Engineer: The target is a DUF4286 family protein from Planctomycetota: MNAPALYEVEATFADHTVAERWVRWMLDEHITEVCRCGATMGRLIRIDGEKVRYVAQYEFASPGQLENYLQHHAPRLRAEGASRFPLELVSYSRRTGIILRPGG

The starting antibody Fv is: VH: EVQLVESGGGLVQPGGSLRLSCATSGYTSSIADIHWVRQAPGKGLEWVASIRTFDGKTNYNQRFKGRFTISLDKSKRTAYLQMNSLRAEDTAVYYCASPGYGGKWYWGQGTLVTVSS VL: DIQMTQSPSSLSASVGDRVTITCRASQSVIVDLVDFLHWYQQKPGKAPKVLISYASILQSGVPSRFSGSGSGTDFTLTISSLQPEDFATYYCQHDYGSISTFGQGTKVEIK

In silico complex, binder last:
Amino acid sequence: MNAPALYEVEATFADHTVAERWVRWMLDEHITEVCRCGATMGRLIRIDGEKVRYVAQYEFASPGQLENYLQHHAPRLRAEGASRFPLELVSYSRRTGIILRPGG
Amino acid sequence: EVQLVESGGGLVQPGGSLRLSCATSGYTSSIADIHWVRQAPGKGLEWVASIRTFDGKTNYNQRFKGRFTISLDKSKRTAYLQMNSLRAEDTAVYYCASPGYGGKWYWGQGTLVTVSS
Amino acid sequence: DIQMTQSPSSLSASVGDRVTITCRASQSVIVDLVDFLHWYQQKPGKAPKVLISYASILQSGVPSRFSGSGSGTDFTLTISSLQPEDFATYYCQHDYGSISTFGQGTKVEIK
């Protein structure tokens, strides 16, 4: 059994109005689609601070399932975001990891 | 599902003007922009203009040098292409199109514009 | 502006042939790790139909004999075994930031 994997997408905005539209799109459509494509859960977090920032967190059952998502689904889903919110309007930072468990 | 329907094509004399309409339906928060693409008889596809739906930012193919203007009426969910100083080479089928979910562009059926004496 | 150049402009082929069409962009079409390059098929009197999105993603309902490859500036559409319904004109398209550019097209004709 492989440990669960984490995929995080941090989004930073200069314009709060653009961010509000992005949040609505994320909550109404995009997170659900990522889950249809293999994520076992997804959530959106507003990051405290002066910058307008959000983190989308996704779990996958294993690193292999995350790799499958990144290879076969993520390009289309990244393109969907970039078409709606061009990179002049939003800046992304992405990371992956393994979810560690105590006594595991 | 997003649907686009063009209208307003027809016969017009050189030097004349014509306004094309692109009515959209099935519209959701997912439509980011609307494009006009044309195709002259026997020729390839040529991108004309676009408008970004949330802020109205426009982009144009420089070949048309201010003769064509794209606009959007959000309340009617309709984009327009105003074409002025029409020439014979502007004879074409004009499509409206929009990038859709999953990399799939939605295309209208096209409307024929004929510029002839 | 990104210019898209297709090659060849036309070709003659027989049913069963392997057909390769190329598309070259004047600069990279990669944005956010994605190639913004699409392939279309168009038959006379019809709107274009997308075959391949983002360089290599086969669209639903498109036969598996169609495939796309390449990245950055150089792209290839391949038809592994040409069928009678594949005689058409094929276009590559770049689109990003509300701007779009088409290649000039490649007409595939019966030999």

Analyst: Every structure and outcome here reflects a computed prediction of the interface, not a laboratory measurement.

Engineer: Numbering each chain sequentially, what does heavy-chain p.Gly100Lys + p.Tyr101Leu + light-chain p.Phe36Leu do?

Analyst: Gly100 has no steady contact, Tyr101 lies against target Glu33 and Glu80, and Phe36 meets target Ala79. The modelled interface deteriorates, so the starting design remains the current lead. No reliable pose emerges, but leucines may cover less surface than the two rings.

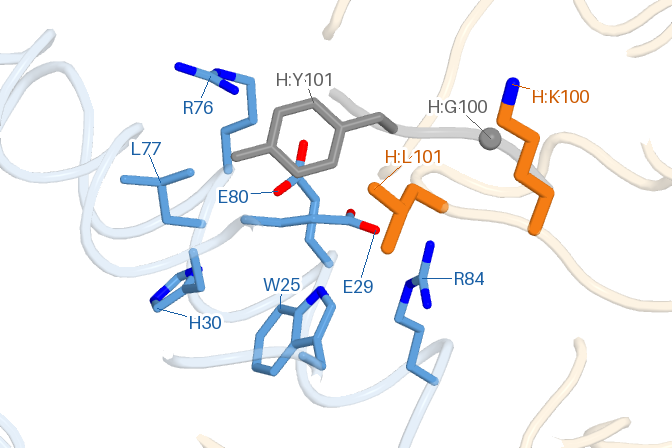
Heavy-chain p.Gly100Lys + p.Tyr101Leu, old side chains gray and new orange, with target Trp25, Glu29, Glu80 and Arg84 among the blue residues. Only one of the repeated predictions is pictured each time, with dashes for its possible hydrogen bonds; only those that persist from model to model count as bonds in the text.

Engineer: And heavy-chain p.Thr28Gly + light-chain p.Tyr54Gln?

Analyst: Thr28 grazes target Glu29, while Tyr54 rests on target Arg76 and Ala79. This mutant's modelled interface deteriorates. Its placement is uncertain, though losing aromatic packing could contribute.

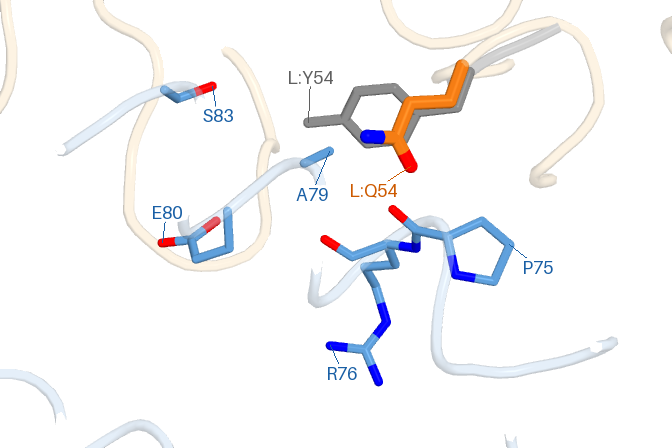
Light-chain p.Tyr54Gln, overlaid on the earlier pose, with target Arg76, Ala79 and Ser83.

Engineer: What about light-chain p.Asp32Trp + p.Tyr54Phe + p.Tyr96Ile?

Analyst: Asp32 makes a salt bridge to target Arg94 and a backbone hydrogen bond to target Arg78. Tyr54 covers target Arg76 and Ala79; Tyr96 touches target Pro86 and hydrogen-bonds to target Leu87's backbone. The modelled interface deteriorates, leaving no dependable pose. Each replacement removes side-chain oxygen, possibly costing polar contacts.

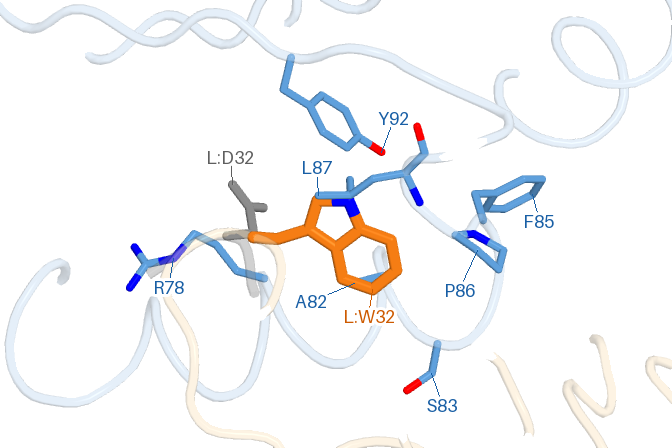
Light-chain p.Asp32Trp on the earlier pose, with target Arg78, Leu87 and Tyr92.

Engineer: Heavy-chain p.Gly103Lys + light-chain p.Gly97Asp?

Analyst: These glycines brush target Glu80 and Pro86, respectively. With both replaced, the modelled interface deteriorates. The geometry is unresolved; the loops may need glycine's small size or backbone freedom.

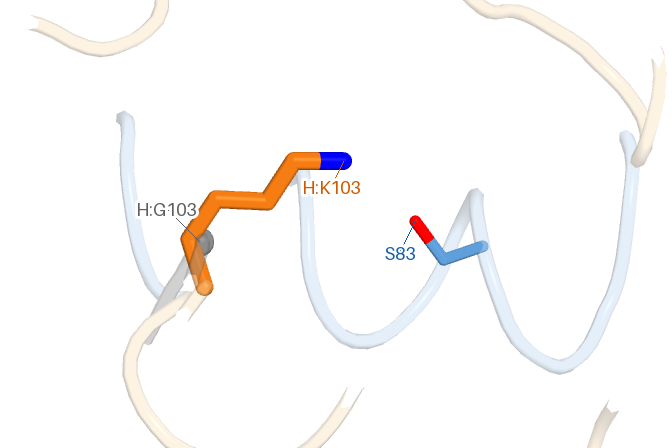
Heavy-chain p.Gly103Lys on the earlier pose, with target Ser83.

Engineer: How does heavy-chain p.Ser29Asp + p.Gly102His fare?

Analyst: Ser29 hydrogen-bonds to target Glu29, and Gly102's backbone to target Glu80. The modelled interface improves, making this mutant the current lead. His102 lies against Glu80 and hydrogen-bonds to it, while Asp29 grazes target Arg24. Heavy-chain Tyr101 trades its Glu80 contact for packing and a hydrogen bond with target Glu29. Either replacement could be responsible.

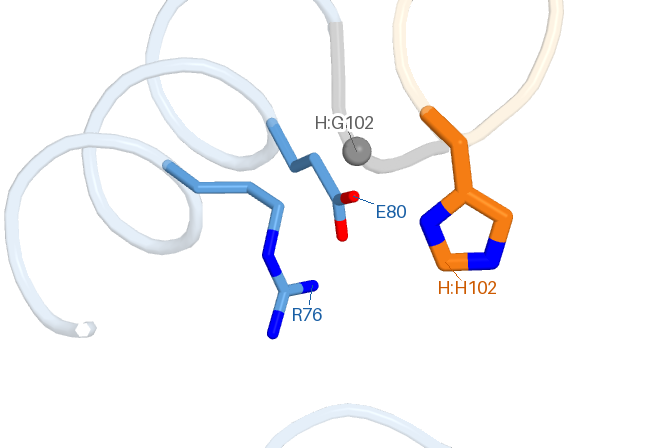
Heavy-chain p.Gly102His with target Arg76 and Glu80.

Engineer: And heavy-chain p.Gly56Asp + light-chain p.Val31Arg?

Analyst: Gly56 has no stable partner, and Val31 touches target Leu87. The modelled interface improves, and both replacements join the current lead. Arg31 still meets Leu87, and Asp56 stays unengaged. The pose shifts, however: heavy-chain Phe54 gains target Asp15, and light-chain Asp32 gains target Leu87 and Tyr92. Heavy-chain Lys57 loses its salt bridge to target Glu88, and heavy-chain Tyr101 leaves target Glu29. The benefit may come from this repositioning.

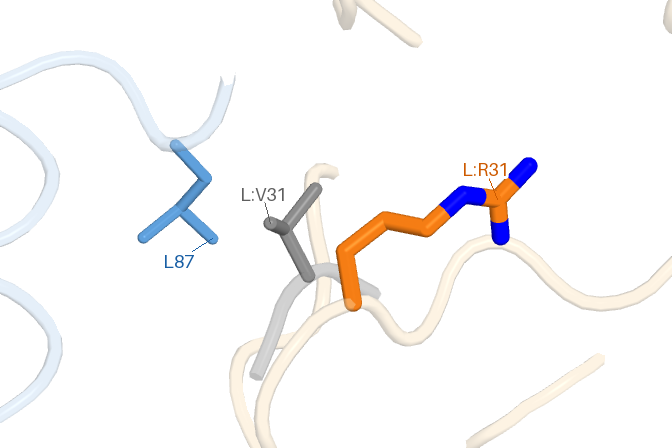
Light-chain p.Val31Arg with target Leu87.

Engineer: What comes of heavy-chain p.Gly100Asp + light-chain p.Asp32Arg?

Analyst: Gly100 now skims target Ser83; Asp32 contacts target Leu87 and Tyr92 and pairs with target Arg94. The modelled interface deteriorates sharply. No pose is trustworthy, but a positive charge facing Arg94 would plausibly be repelled.

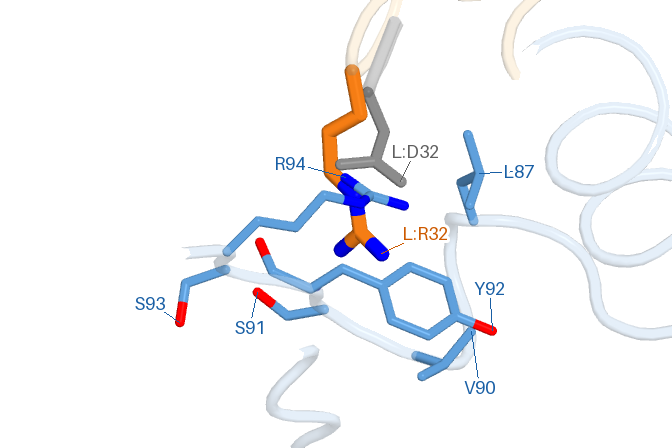
Light-chain p.Asp32Arg on the earlier pose, with target Leu87, Tyr92 and Arg94.

Engineer: Light-chain p.Phe36Val + p.Ser98Trp?

Analyst: Phe36 sits against target Ala82 and Leu87, and Ser98 just reaches target Glu88. Here the modelled interface deteriorates greatly, with no clear placement. Valine may underfill the hydrophobic patch, or tryptophan may crowd the target loop.

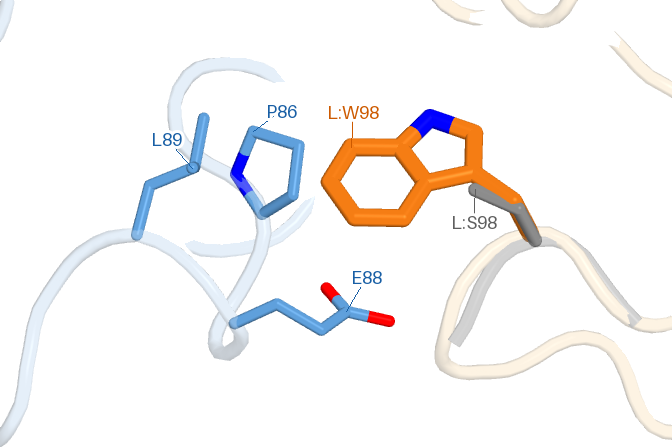
Light-chain p.Ser98Trp on the earlier pose, with target Pro86, Glu88 and Leu89.

Engineer: What about heavy-chain p.His102Gly + light-chain p.Asp32Asn?

Analyst: His102 packs and hydrogen-bonds with target Glu80, and makes backbone hydrogen bonds to target Glu80 and Ser83. Asp32 meets target Leu87, Tyr92 and Arg94. The modelled interface deteriorates markedly. New contacts are unknown, but asparagine keeps aspartate's shape without its charge, so losing the salt bridge is a plausible cause.

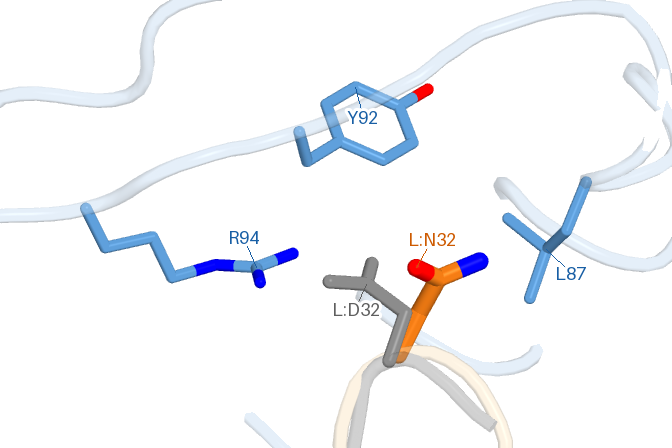
Light-chain p.Asp32Asn on the earlier pose, with target Leu87, Tyr92 and Arg94.

Engineer: And heavy-chain p.Gly100Val + p.Tyr101Glu?

Analyst: Gly100 brushes target Ser83, and Tyr101 leans on target Arg84. The modelled interface deteriorates by a wide margin. In a shifted pose, both new residues merely graze Ser83. Heavy-chain His102 loses its hydrogen bonds to target Glu80, and heavy-chain Phe54 leaves target Leu89. A lost ring, an acid near Glu80 or a stiffer backbone could displace the loop.

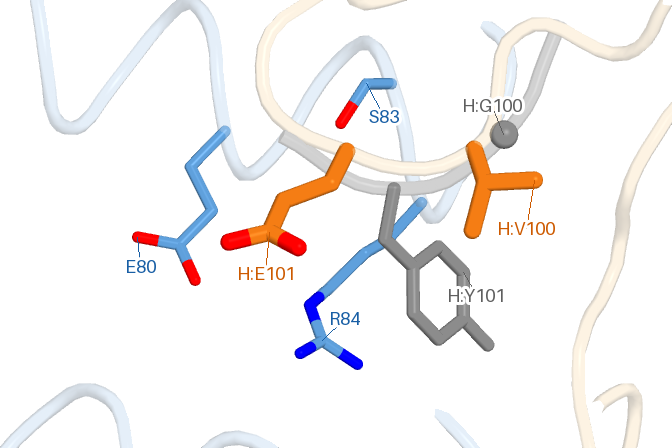
Heavy-chain p.Gly100Val + p.Tyr101Glu with target Glu80, Ser83 and Arg84.

Engineer: How about heavy-chain p.Ser30Glu + p.Arg52Lys?

Analyst: Ser30 lightly touches target Arg21, as Arg52 does target Glu88 and Leu89. The modelled interface deteriorates severely, without a settled pose. Such marginal contacts do not explain the result.

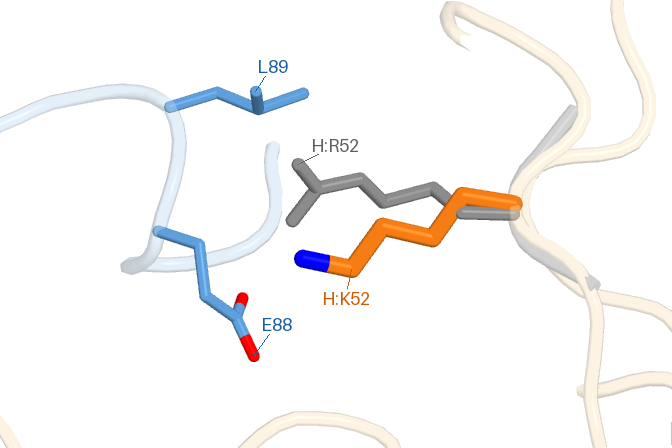
Heavy-chain p.Arg52Lys on the earlier pose, with target Glu88 and Leu89.

Engineer: Heavy-chain p.Asp29Asn + p.Arg52Pro + p.Phe54Gly?

Analyst: Asp29 now forms a salt bridge with target Arg24, Arg52 skims target Glu88 and Leu89, and Phe54 covers target Asp15, Val18 and Leu89. For this mutant, the modelled interface deteriorates steeply. It cannot be placed reliably; lost charge, a missing ring and proline's backbone constraint are all possible causes.

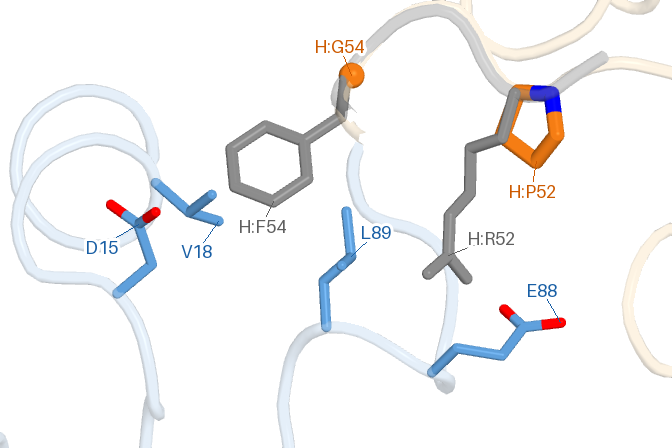
Heavy-chain p.Arg52Pro + p.Phe54Gly on the earlier pose, with target Asp15, Val18, Glu88 and Leu89.

Engineer: What does heavy-chain p.Ser30Tyr + p.Gly100Trp do?

Analyst: The original residues only brush target Arg21 and Ser83, respectively. The modelled interface deteriorates heavily. The arrangement is uncertain, but there may be too little room for these rings.

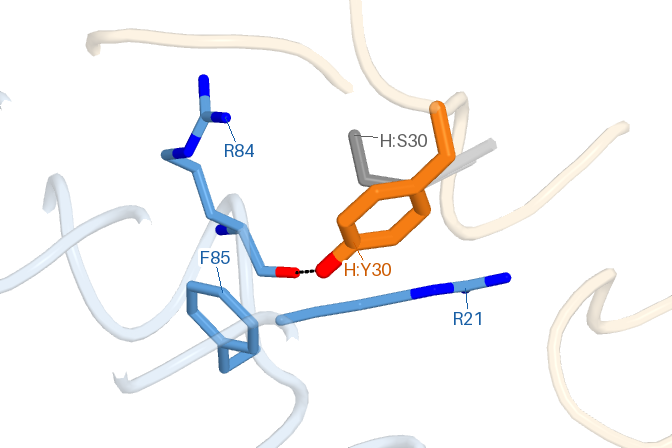
Heavy-chain p.Ser30Tyr with target Arg21, Arg84 and Phe85.

Engineer: And heavy-chain p.Gly100Leu + light-chain p.Tyr96Leu?

Analyst: Gly100 grazes target Ser83, while Tyr96 has no consistent contact in the current lead. The modelled interface deteriorates. Neither leucine steadily engages the target, and heavy-chain His102 loses its backbone hydrogen bond to target Glu80. A side chain at position 100 may distort that loop.

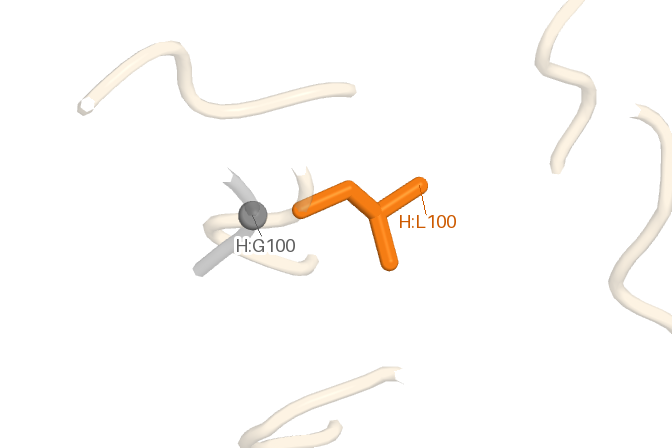
Heavy-chain p.Gly100Leu, with no target residue close enough to draw.

Engineer: What about heavy-chain p.Ala32Leu + p.His102Gly + light-chain p.Asp35Asn?

Analyst: Ala32 and Asp35 lack steady contacts; His102 packs against target Glu80 and hydrogen-bonds to it and to target Ser83. The modelled interface improves, and this mutant becomes the current lead. Leu32 reaches target Pro86, Gly102 keeps both backbone hydrogen bonds, and Asn35 stays unengaged. The added hydrophobic contact may explain the gain, though no replacement is isolated. Histidine appears dispensable, which points toward light-chain p.Asp32Asn as the problem in the earlier mutant that restored Gly102.

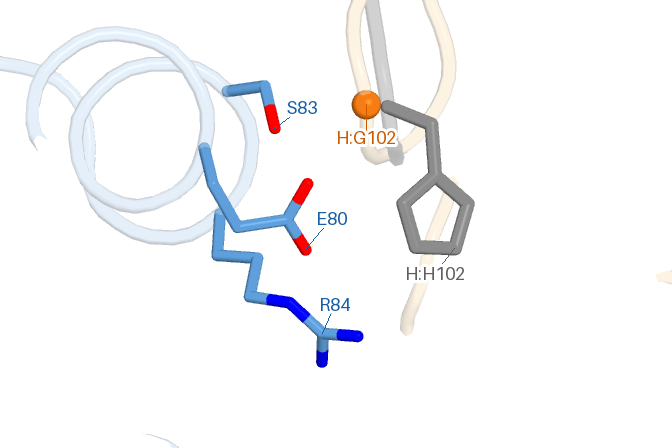
Heavy-chain p.His102Gly with target Glu80, Ser83 and Arg84.

Engineer: Which design is best overall?

Analyst: That last mutant, whose modelled interface is confident and greatly improved over the start: VH: EVQLVESGGGLVQPGGSLRLSCATSGYTDSILDIHWVRQAPGKGLEWVASIRTFDDKTNYNQRFKGRFTISLDKSKRTAYLQMNSLRAEDTAVYYCASPGYGGKWYWGQGTLVTVSS VL: DIQMTQSPSSLSASVGDRVTITCRASQSVIRDLVNFLHWYQQKPGKAPKVLISYASILQSGVPSRFSGSGSGTDFTLTISSLQPEDFATYYCQHDYGSISTFGQGTKVEIK

It carries heavy-chain p.Ser29Asp + p.Ala32Leu + p.Gly56Asp and light-chain p.Val31Arg + p.Asp35Asn.

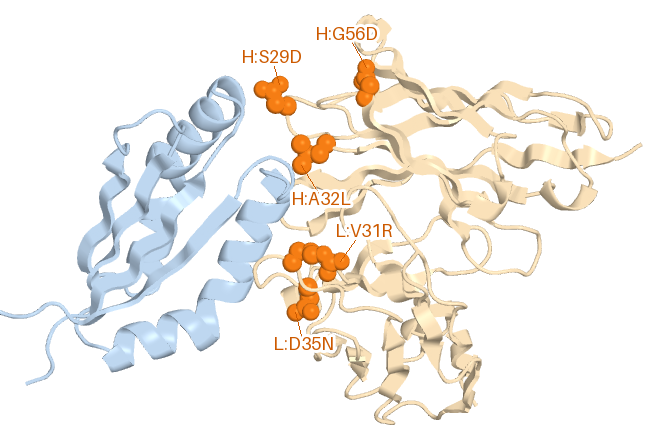
The whole final complex, target pale blue and binder pale orange, with side chains that differ from the start as orange spheres.

Engineer: What does this target want from a binder?

Analyst: The predictions favor hydrophobic and aromatic packing along target residues 76 to 89, supported by a few polar anchors. On the heavy-chain side, that means Leu32 on target Pro86, Phe54 on target Val18 and Leu89, and Tyr101 on target Arg84. Glycine suffices at heavy-chain 102 for backbone hydrogen bonds to target Glu80 and Ser83.

On the light-chain side, they favor acidic Asp32 paired with target Arg94. Aliphatic Leu33 and Val34 meet target Arg78, and Ile57 meets target Arg76. Aromatic Phe36 and Tyr96 share target Leu87, Tyr54 covers target Ala79 and Ser83, and Gly97 makes a backbone hydrogen bond to target Glu88.

They disfavor removing the light-chain Asp32 charge, stripping the contacting rings, or enlarging heavy-chain Gly100. Because every mutant combines replacements, each of these preferences remains an inference.